# Side-chain swaps in a minibinder against a Mesorhizobium short-chain dehydrogenase

The starting design was a 90-residue minibinder modelled against a short-chain dehydrogenase from an unclassified Mesorhizobium, whose sequence here may represent a single domain.

Target sequence: MTDPEKKSVVVTGAAGGMGQAICKKFVANGYFFIAGDANAARLIDSIGELNRSGQNAVAKPGDLRSKAYCEDLIDEAIGLTRAAGRPG

Starting design: YAVALVFDREENTVTVLLFDDNGELVAEETFDRRRYPGVSLRMIEIDGVEVIRVRMRDADGNPERNRAAYIVRRPDGSPAMYFDPDDDND

Backbone model:
């Protein structure tokens, strides 16, 4: 039986205060959280705080107008990149 | 606003969530990933208006059975989610 807490969520616009509050709720409930935002510096700063507390959150900055970025974002959320390759 | 896609491997679902600028959940739609295994999200621009499209691809590969949610900011700044109506198949 797989771990029932193997859930993931991707949030766009995650760099702002609203996005951070949403991230905290999902991370506290055991979700693997993938945070997307076009503002890379702000996103990395916000998600870095969560990661230093041992939470399961990943900052994935990028432009939602890019098809490749969006595909990578979704693939990471559903675990295909974990199964097929390496993050990073 | 914020758009979230929640994936549950145990239930095999994906849920599209729309949060307004206050962090309030204002729209929610859940899809069975056995029927809709393909999920994509993309921002597109129509006449200067940014629209986020979440597309659910049919398990049998029939594009006429695909579903889509469109997220757009209204002129007053509030977000709205619209599902692909019958017109898109015309």
């Amino acid at each position: 039986m797989t771990d029932p807490e193997k859930k993931s969520v991707v949030v766009t616009g995650a760099a702002g205060g609203m996005g951070q509050a949403i991230c905290k709720k999902f991370v506290a409930n055991g979700y693997f959280f993938i945070a997307g935002d076009a503002n890379a510096a702000r996103l990395i700063d916000s998600i870095g705080e969560l990661n230093r507390s041992g939470q399961n959150a990943v900052a994935k900055p990028g432009d939602l107008r890019s098809k490749a970025y969006c595909e990578d974002l979704i693939d990471e959320a559903i675990g295909l990149t974990r199964a097929a390759g390496r993050p990073g | 606003y914020a758009v979230a896609l929640v994936f549950d491997r145990e239930e095999n679902t994906v849920t599209v969530l729309l949060f307004d600028d206050n962090g309030e959940l204002v729209a929610e739609e859940t899809f069975d990933r056995r029927r809709y295994p393909g999920v994509s999200l993309r921002m597109i621009e129509i006449d200067g208006v940014e629209v986020i499209r979440v597309r659910m691809r049919d398990a049998d590969g029939n594009p006429e059975r695909n579903r889509a949610a469109y997220i757009v900011r209204r002129p007053d700044g509030s977000p709205a989610m619209y599902f692909d109506p019958d017109d898109d198949n015309d």

The binder's first strand lay along a target strand, with Val3, Leu5 and Phe7 forming backbone hydrogen bonds to target Thr12, Val10 and Ser8. Binder Phe7 also rested against the helix bearing target Ile74, Ala77 and Ile78, and binder Phe19 met target Ile22. On the binder's fourth strand, residues 41 to 43 lay against the target's Leu64 loop and nearby Cys70.

All structures and outcomes here were computed, with no measured affinity behind them. Each mutant was compared with the working design, the best found up to that point, and every swap refers to a binder residue.

## 1. p.Tyr1Phe

Tyr1, at the binder's amino terminus, only grazed target Met18. Changing it to phenylalanine was predicted to leave binding about the same. The new ring remained peripheral, suggesting that the hydroxyl had contributed little. Binder Arg9 gained contacts with target Thr81 and Arg82, to no evident benefit.

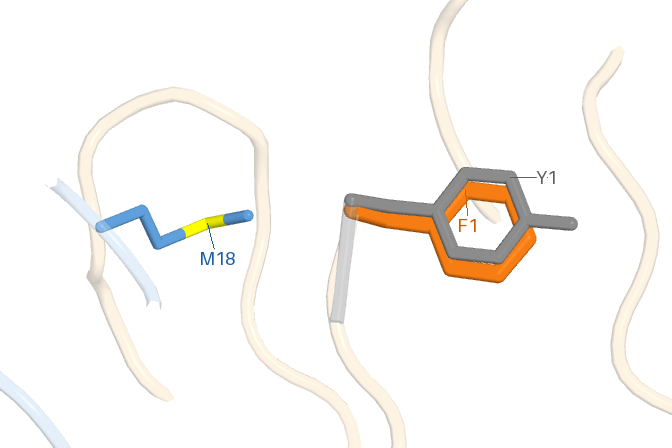
The p.Tyr1Phe swap beside target Met18, with the old side chain gray, the new one orange and target residues blue. Here and below, any dashes link polar atoms that lie close in one sampled model; the description keeps to bonds found in a majority of the models.

## 2. p.Ala4Arg + p.Arg9Leu

Ala4, in the first strand, lightly touched target Val9, Val10 and Val11, while loop residue Arg9 hydrogen-bonded to the backbone of target Ile78. The predicted effect was strongly negative. Arg4 pressed against target Val9, Val11 and Ile22 and bonded to the Thr12 backbone; Leu9 engaged target Lys6 instead of Ile78. A bulky, charged group among hydrophobic residues was a plausible cost, although neither swap was tested alone.

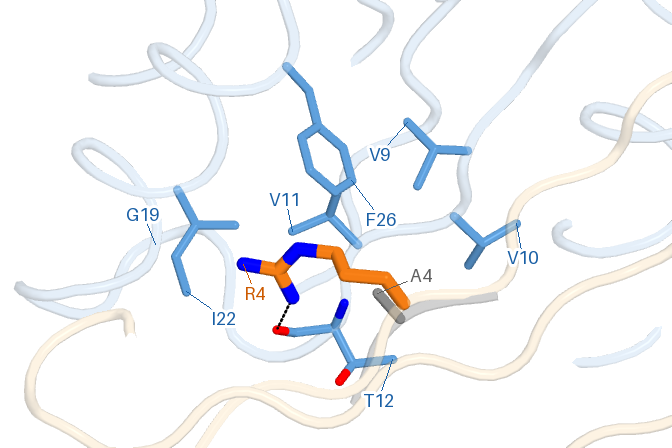
The p.Ala4Arg swap with target Val9, Val11, Thr12 and Ile22.

## 3. p.Glu10Met + p.Met43Trp

Loop residue Glu10 had no stable contact, whereas Met43 shared a backbone hydrogen bond with target Leu64 and lay against Leu64 and Arg65. Together the swaps were predicted to weaken binding. Trp43 kept the same partners and Met10 merely brushed target Lys6, so the contacts did not explain the loss.

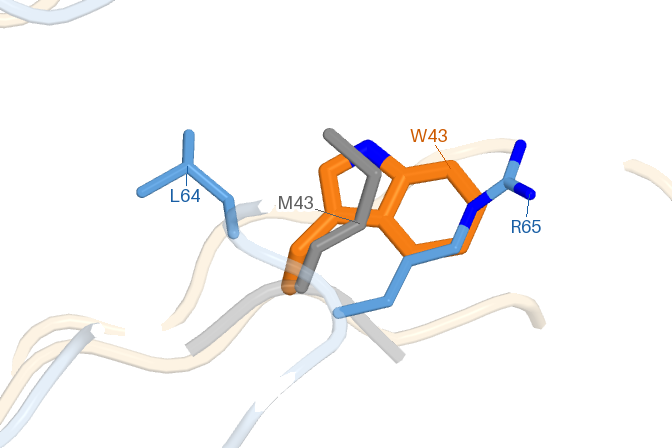
The p.Met43Trp swap beside target Leu64 and Arg65.

## 4. p.Asp21Val + p.Leu41Trp

Asp21 sat in a loop at the edge of target Met18, and Leu41 contacted target Thr12 and Leu64. No appreciable change in binding was predicted. Val21 stayed marginal, while Trp41 spread across target Val10, Thr12, Cys70, Leu73 and Ile74, leaving Leu64. Broader hydrophobic contact was apparently not enough to improve the design.

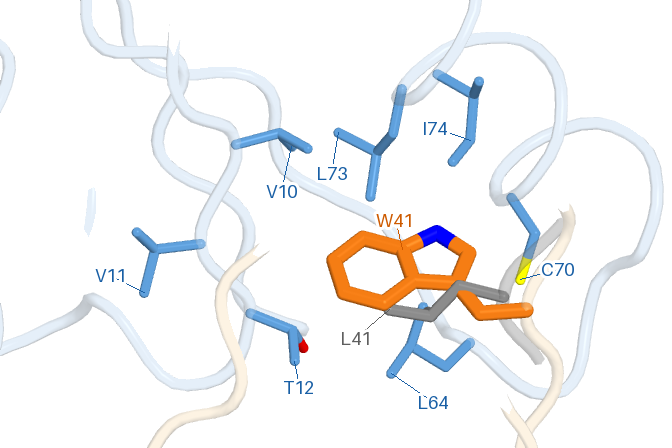
The p.Leu41Trp swap among target Val10, Thr12, Leu64, Cys70, Leu73 and Ile74.

## 5. p.Val6Ile

Val6, in the first strand, nestled against target Val9, Phe26 and Tyr31. With isoleucine there, the predicted effect was neutral. Ile6 kept those partners, and binder Leu17 and Phe19 picked up target Phe26. The patch seemed to accept an extra methylene without rewarding it.

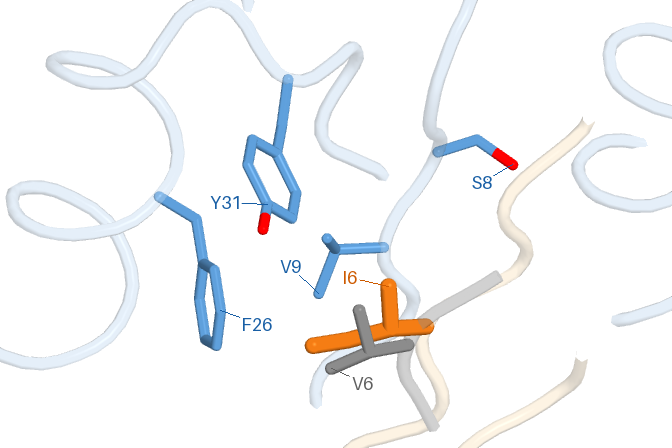
The p.Val6Ile swap near target Val9, Phe26 and Tyr31.

## 6. p.Ala4Tyr + p.Val6Leu

These swaps enlarged neighbors on one face of the strand: Ala4, just reaching target Val9 to Val11, and Val6, against target Val9, Phe26 and Tyr31. The mutant was predicted to bind more weakly. Tyr4 contacted target Val9, Val11, Ile22 and Phe26 and hydrogen-bonded to the Gly19 backbone, while Leu6 kept valine's partners. The added bulk may have crowded the paired strands, but neither swap could be singled out.

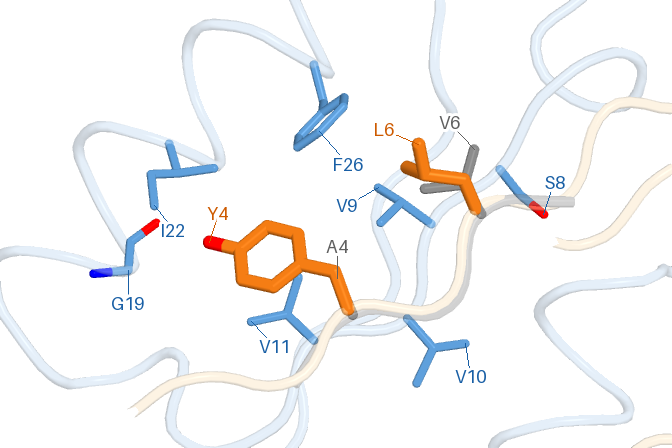
The p.Ala4Tyr and p.Val6Leu swaps with target Val9, Val11, Gly19, Ile22 and Phe26.

## 7. p.Asp20Asn + p.Arg42Tyr

Loop residue Asp20 skimmed target Met18, and Arg42, in the fourth strand, leaned on target Cys70. Predicted binding held steady. Asn20 and Tyr42 reproduced these contacts, suggesting that neither original charge was essential.

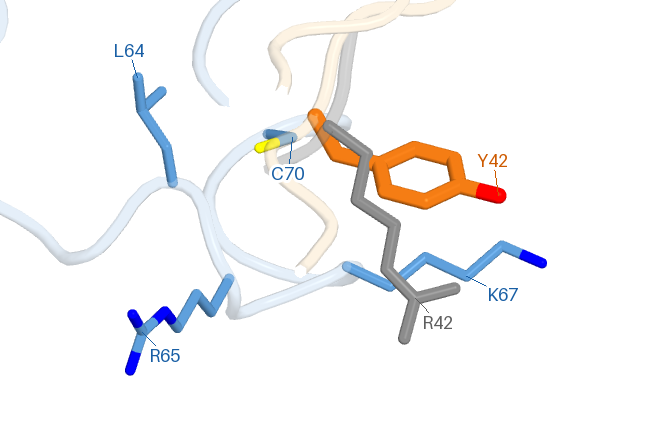
The p.Arg42Tyr swap near target Leu64, Arg65, Lys67 and Cys70.

## 8. p.Asp20Trp + p.Arg42Gln

The same positions, beside target Met18 and Cys70 respectively, received tryptophan and glutamine. The predicted effect was negligible. Even the large Trp20 hardly reached Met18, and Gln42 still met Cys70. That contact probably needed little more than a side chain of adequate length.

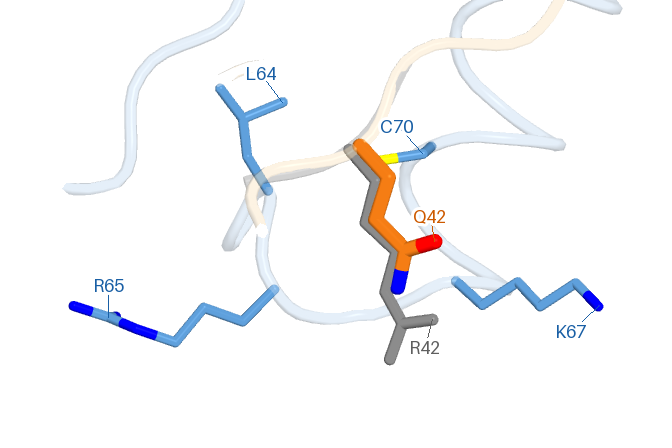
The p.Arg42Gln swap near target Leu64, Arg65, Lys67 and Cys70.

## 9. p.Val3Ile + p.Leu41Pro

Val3 hydrogen-bonded through its backbone to target Thr12, and Leu41 touched target Thr12 and Leu64. The pair was predicted neither to strengthen nor to weaken binding. Ile3 preserved the backbone pairing but lost the other bond to Thr12, and Pro41 contacted target Ile74 instead of leucine's partners. The surviving strand pairing may have been what mattered.

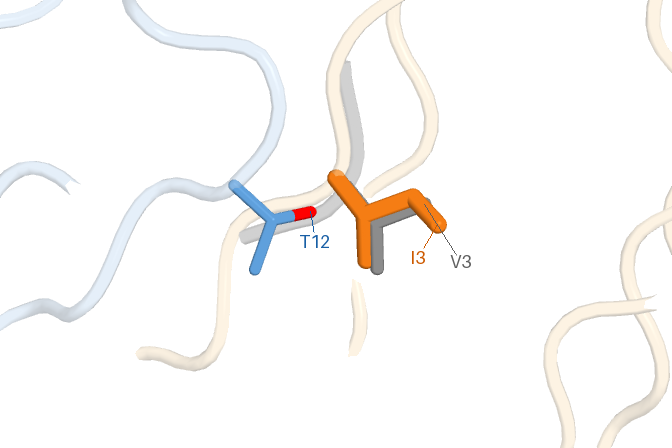
The p.Val3Ile swap beside target Thr12.

## 10. p.Leu41Ile

Leu41, against target Thr12 and Leu64, was replaced by its isomer. Binding was predicted to be essentially unchanged. Ile41 traded those partners for target Ile74. With tryptophan and proline also tolerated, this site appeared to offer interchangeable nonpolar contacts.

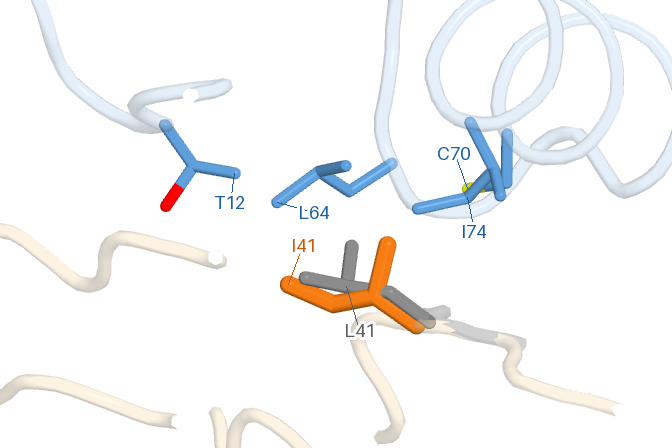
The p.Leu41Ile swap among target Thr12, Leu64, Cys70 and Ile74.

## 11. p.Ala4Ile + p.Asp8Tyr

Ala4 made slight contact with target Val9 to Val11, and Asp8, further along the strand, formed a salt bridge with target Lys7. These swaps were predicted to weaken binding greatly. Ile4 met target Val11 and Ile22; Tyr8 lay against Lys7 and hydrogen-bonded to target Tyr31, but the salt bridge was gone. Either change could have been responsible, although larger residues at position 4 had now accompanied losses whether charged, aromatic or aliphatic.

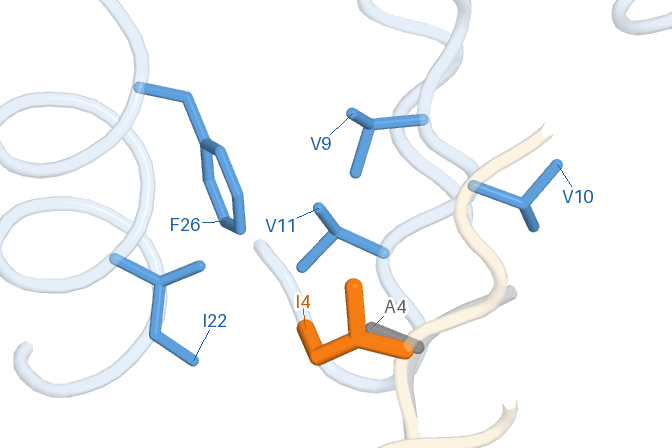
The p.Ala4Ile swap with target Val9, Val11, Ile22 and Phe26.

## 12. p.Glu10Asp

Glu10, which lacked a lasting target partner, was shortened to aspartate. The predicted effect was neutral. Asp10 formed a salt bridge with target Lys6, but an ion pair on a loop may gain little over leaving both charges in water.

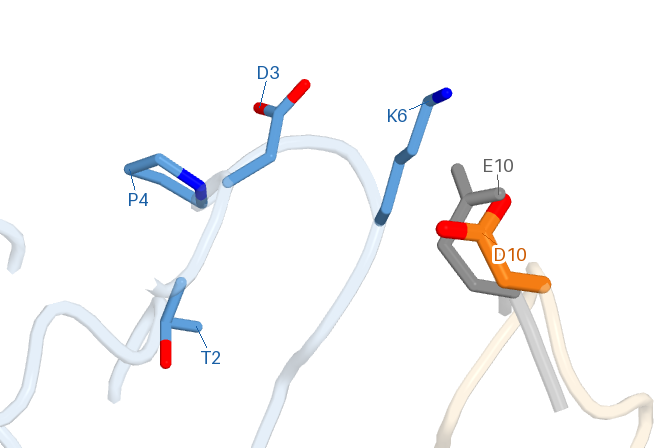
The p.Glu10Asp swap near target Asp3, Pro4 and Lys6.

## 13. p.Asp21His

Asp21, on the fringe of target Met18, became histidine. Predicted binding scarcely moved. His21 remained just as distant, and binder Arg42 gained contact with target Lys67. Position 21 was probably too peripheral to matter much.

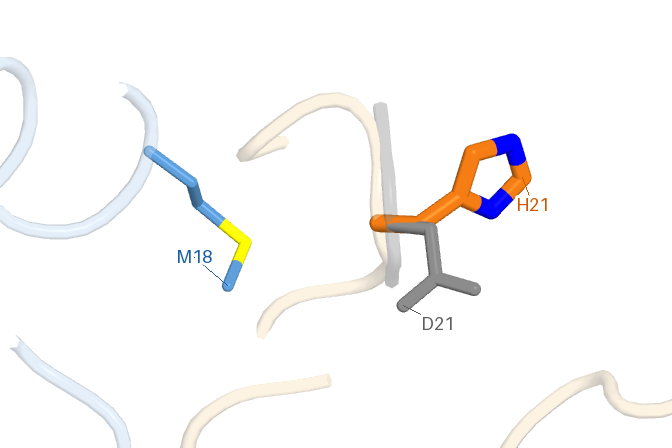
The p.Asp21His swap beside target Met18.

## 14. p.Arg9Lys

Arg9 hydrogen-bonded to the backbone of target Ile78. Substituting lysine was predicted to make little difference. Lys9 kept that bond, rested on target Lys6 and Ile78, and paired with the Lys6 backbone. One long, basic side chain could apparently stand in for the other.

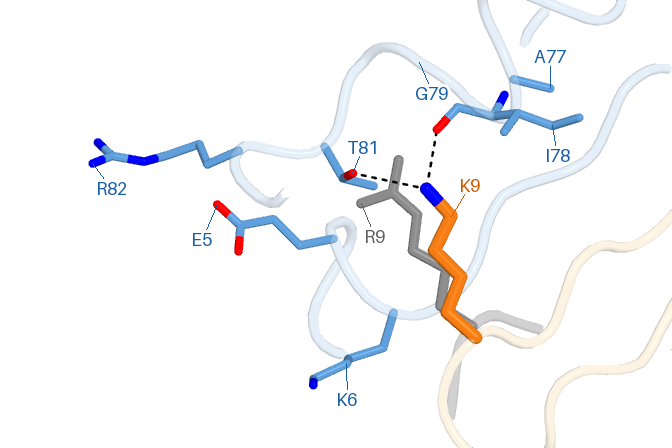
The p.Arg9Lys swap near target Lys6, Ile78, Thr81 and Arg82.

## 15. p.Tyr1Met

Terminal Tyr1, in faint contact with target Met18, became methionine. This swap was predicted to strengthen binding, and the mutant became the working design. Met1 also only grazed Met18, so its contacts did not explain the gain. Since phenylalanine had been neutral, a flexible chain may have suited the terminus better than a ring.

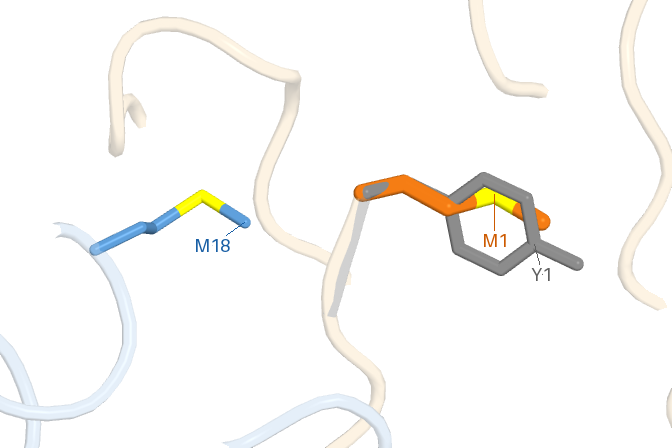
The p.Tyr1Met swap beside target Met18.

## 16. p.Arg42Phe

In the working design, now carrying Met1, Arg42 touched target Lys67 and hydrogen-bonded to the Arg65 backbone. Phenylalanine left predicted binding much as it was. Phe42 lost the hydrogen bond but lay along target Arg65, Ser66 and Lys67, which may have compensated.

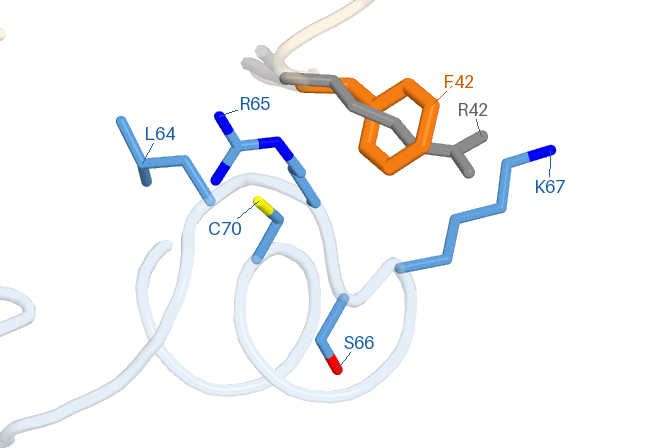
The p.Arg42Phe swap beside target Arg65, Ser66 and Lys67.

## 17. p.Arg9Pro + p.Met43Ala

Arg9 engaged target Lys6 and the Ile78 backbone, while Met43 contacted target Leu64 and Arg65. The predicted effect was neither positive nor negative. Pro9 gave up arginine's hydrogen bonds and settled against target Glu5, Lys6 and Lys7. Ala43 retained methionine's partners and its backbone bond, suggesting that this contact did not require a long side chain.

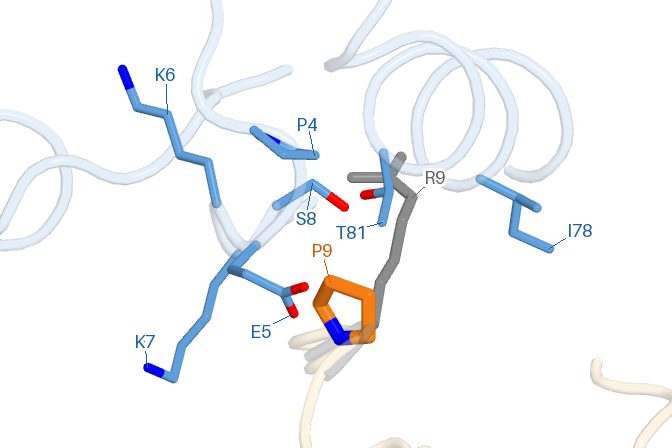
The p.Arg9Pro swap near target Glu5, Lys6, Lys7 and Ile78.

## 18. p.Val6Ala + p.Met43Arg

Val6 sat against target Val9, Phe26 and Tyr31, and Met43 against target Leu64 and Arg65. The predicted effect was positive, and both swaps joined Met1 in the working design. Ala6 kept Val9 and Tyr31 but released Phe26, binder Ala4 settled onto target Val11, and Arg43 preserved methionine's contacts. Less bulk may have let the strand sit closer, or arginine may have suited the loop edge; the credit could not be divided.

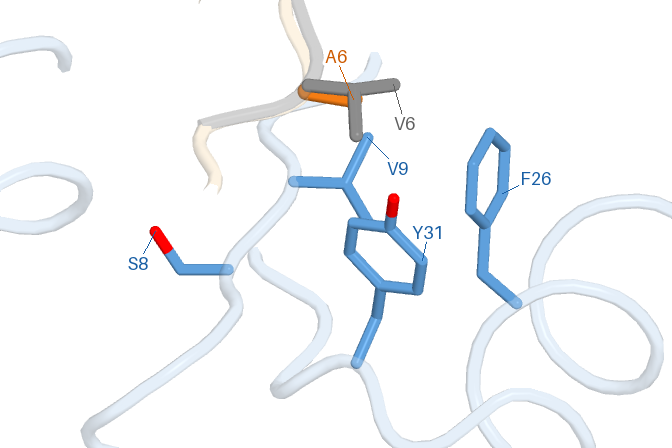
The p.Val6Ala swap near target Val9, Phe26 and Tyr31.

## 19. p.Leu5Tyr + p.Arg9Asp

Leu5 and Arg9 made backbone bonds and close contacts with target Val10 and Lys6, respectively. Binding was predicted to stay about level, so the working design stood. Tyr5 and Asp9 kept those interactions, and Asp9 added target Thr81 and Arg82. Binder Ala4 shifted from target Val11 to Phe26, among other small rearrangements. The preserved backbone pairing probably made even a charge reversal tolerable.

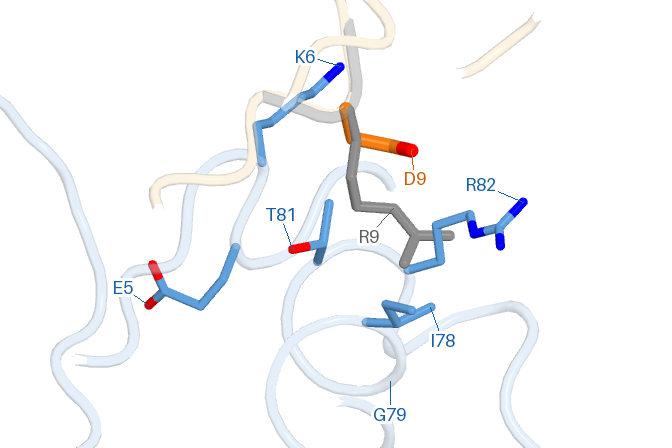
The p.Arg9Asp swap near target Lys6, Ile78, Thr81 and Arg82.

## What the target favored

The best design carried p.Tyr1Met + p.Val6Ala + p.Met43Arg. It was predicted to bind more strongly than the starting design, with a confidently modelled interface.

Final design: MAVALAFDREENTVTVLLFDDNGELVAEETFDRRRYPGVSLRRIEIDGVEVIRVRMRDADGNPERNRAAYIVRRPDGSPAMYFDPDDDND

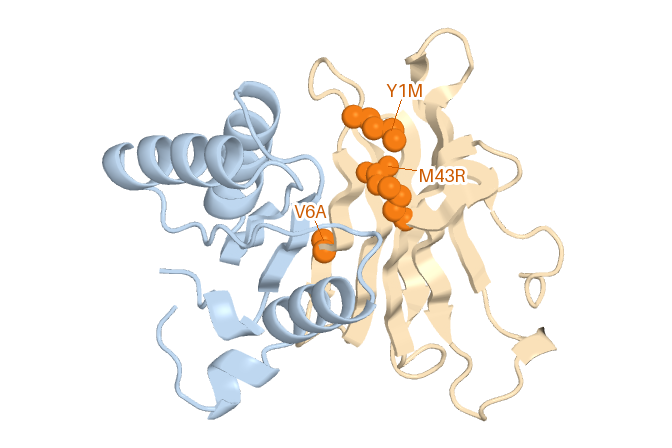
The whole final complex, with the target pale blue, the binder pale orange and side chains that differ from the start shown as orange spheres.

The predictions favored an interface built on backbone pairing, from binder positions 3, 5, 7 and 9 to target Thr12, Val10, Ser8 and Lys6, and from position 43 to target Leu64. Hydrophobic side chains flanked it: binder Phe7 against target Ala77 and Ile78, Leu17 against Phe26, and Phe19 against Ile22 and Phe26. Binder Glu50 added a salt bridge to target Arg65. These side chains were never varied, so their importance was inferred from the model alone.

The best design had methionine at position 1, alanine at 4 and 6, and arginine at 43. Position 41 accepted varied nonpolar residues, and positions 9, 20, 21 and 42 tolerated diverse chemistry. Aspartate remained the safer choice at position 8, beside target Lys7, although the final model lacked their salt bridge.

Above all, the predictions argued against enlarging position 4, with further caution over leucine at 6, tyrosine at 8 and the combination of Met10 with Trp43, though each loss involved paired swaps. They favored small side chains facing target Val9 and Val11, and gave no reliable reward for simply adding contacts.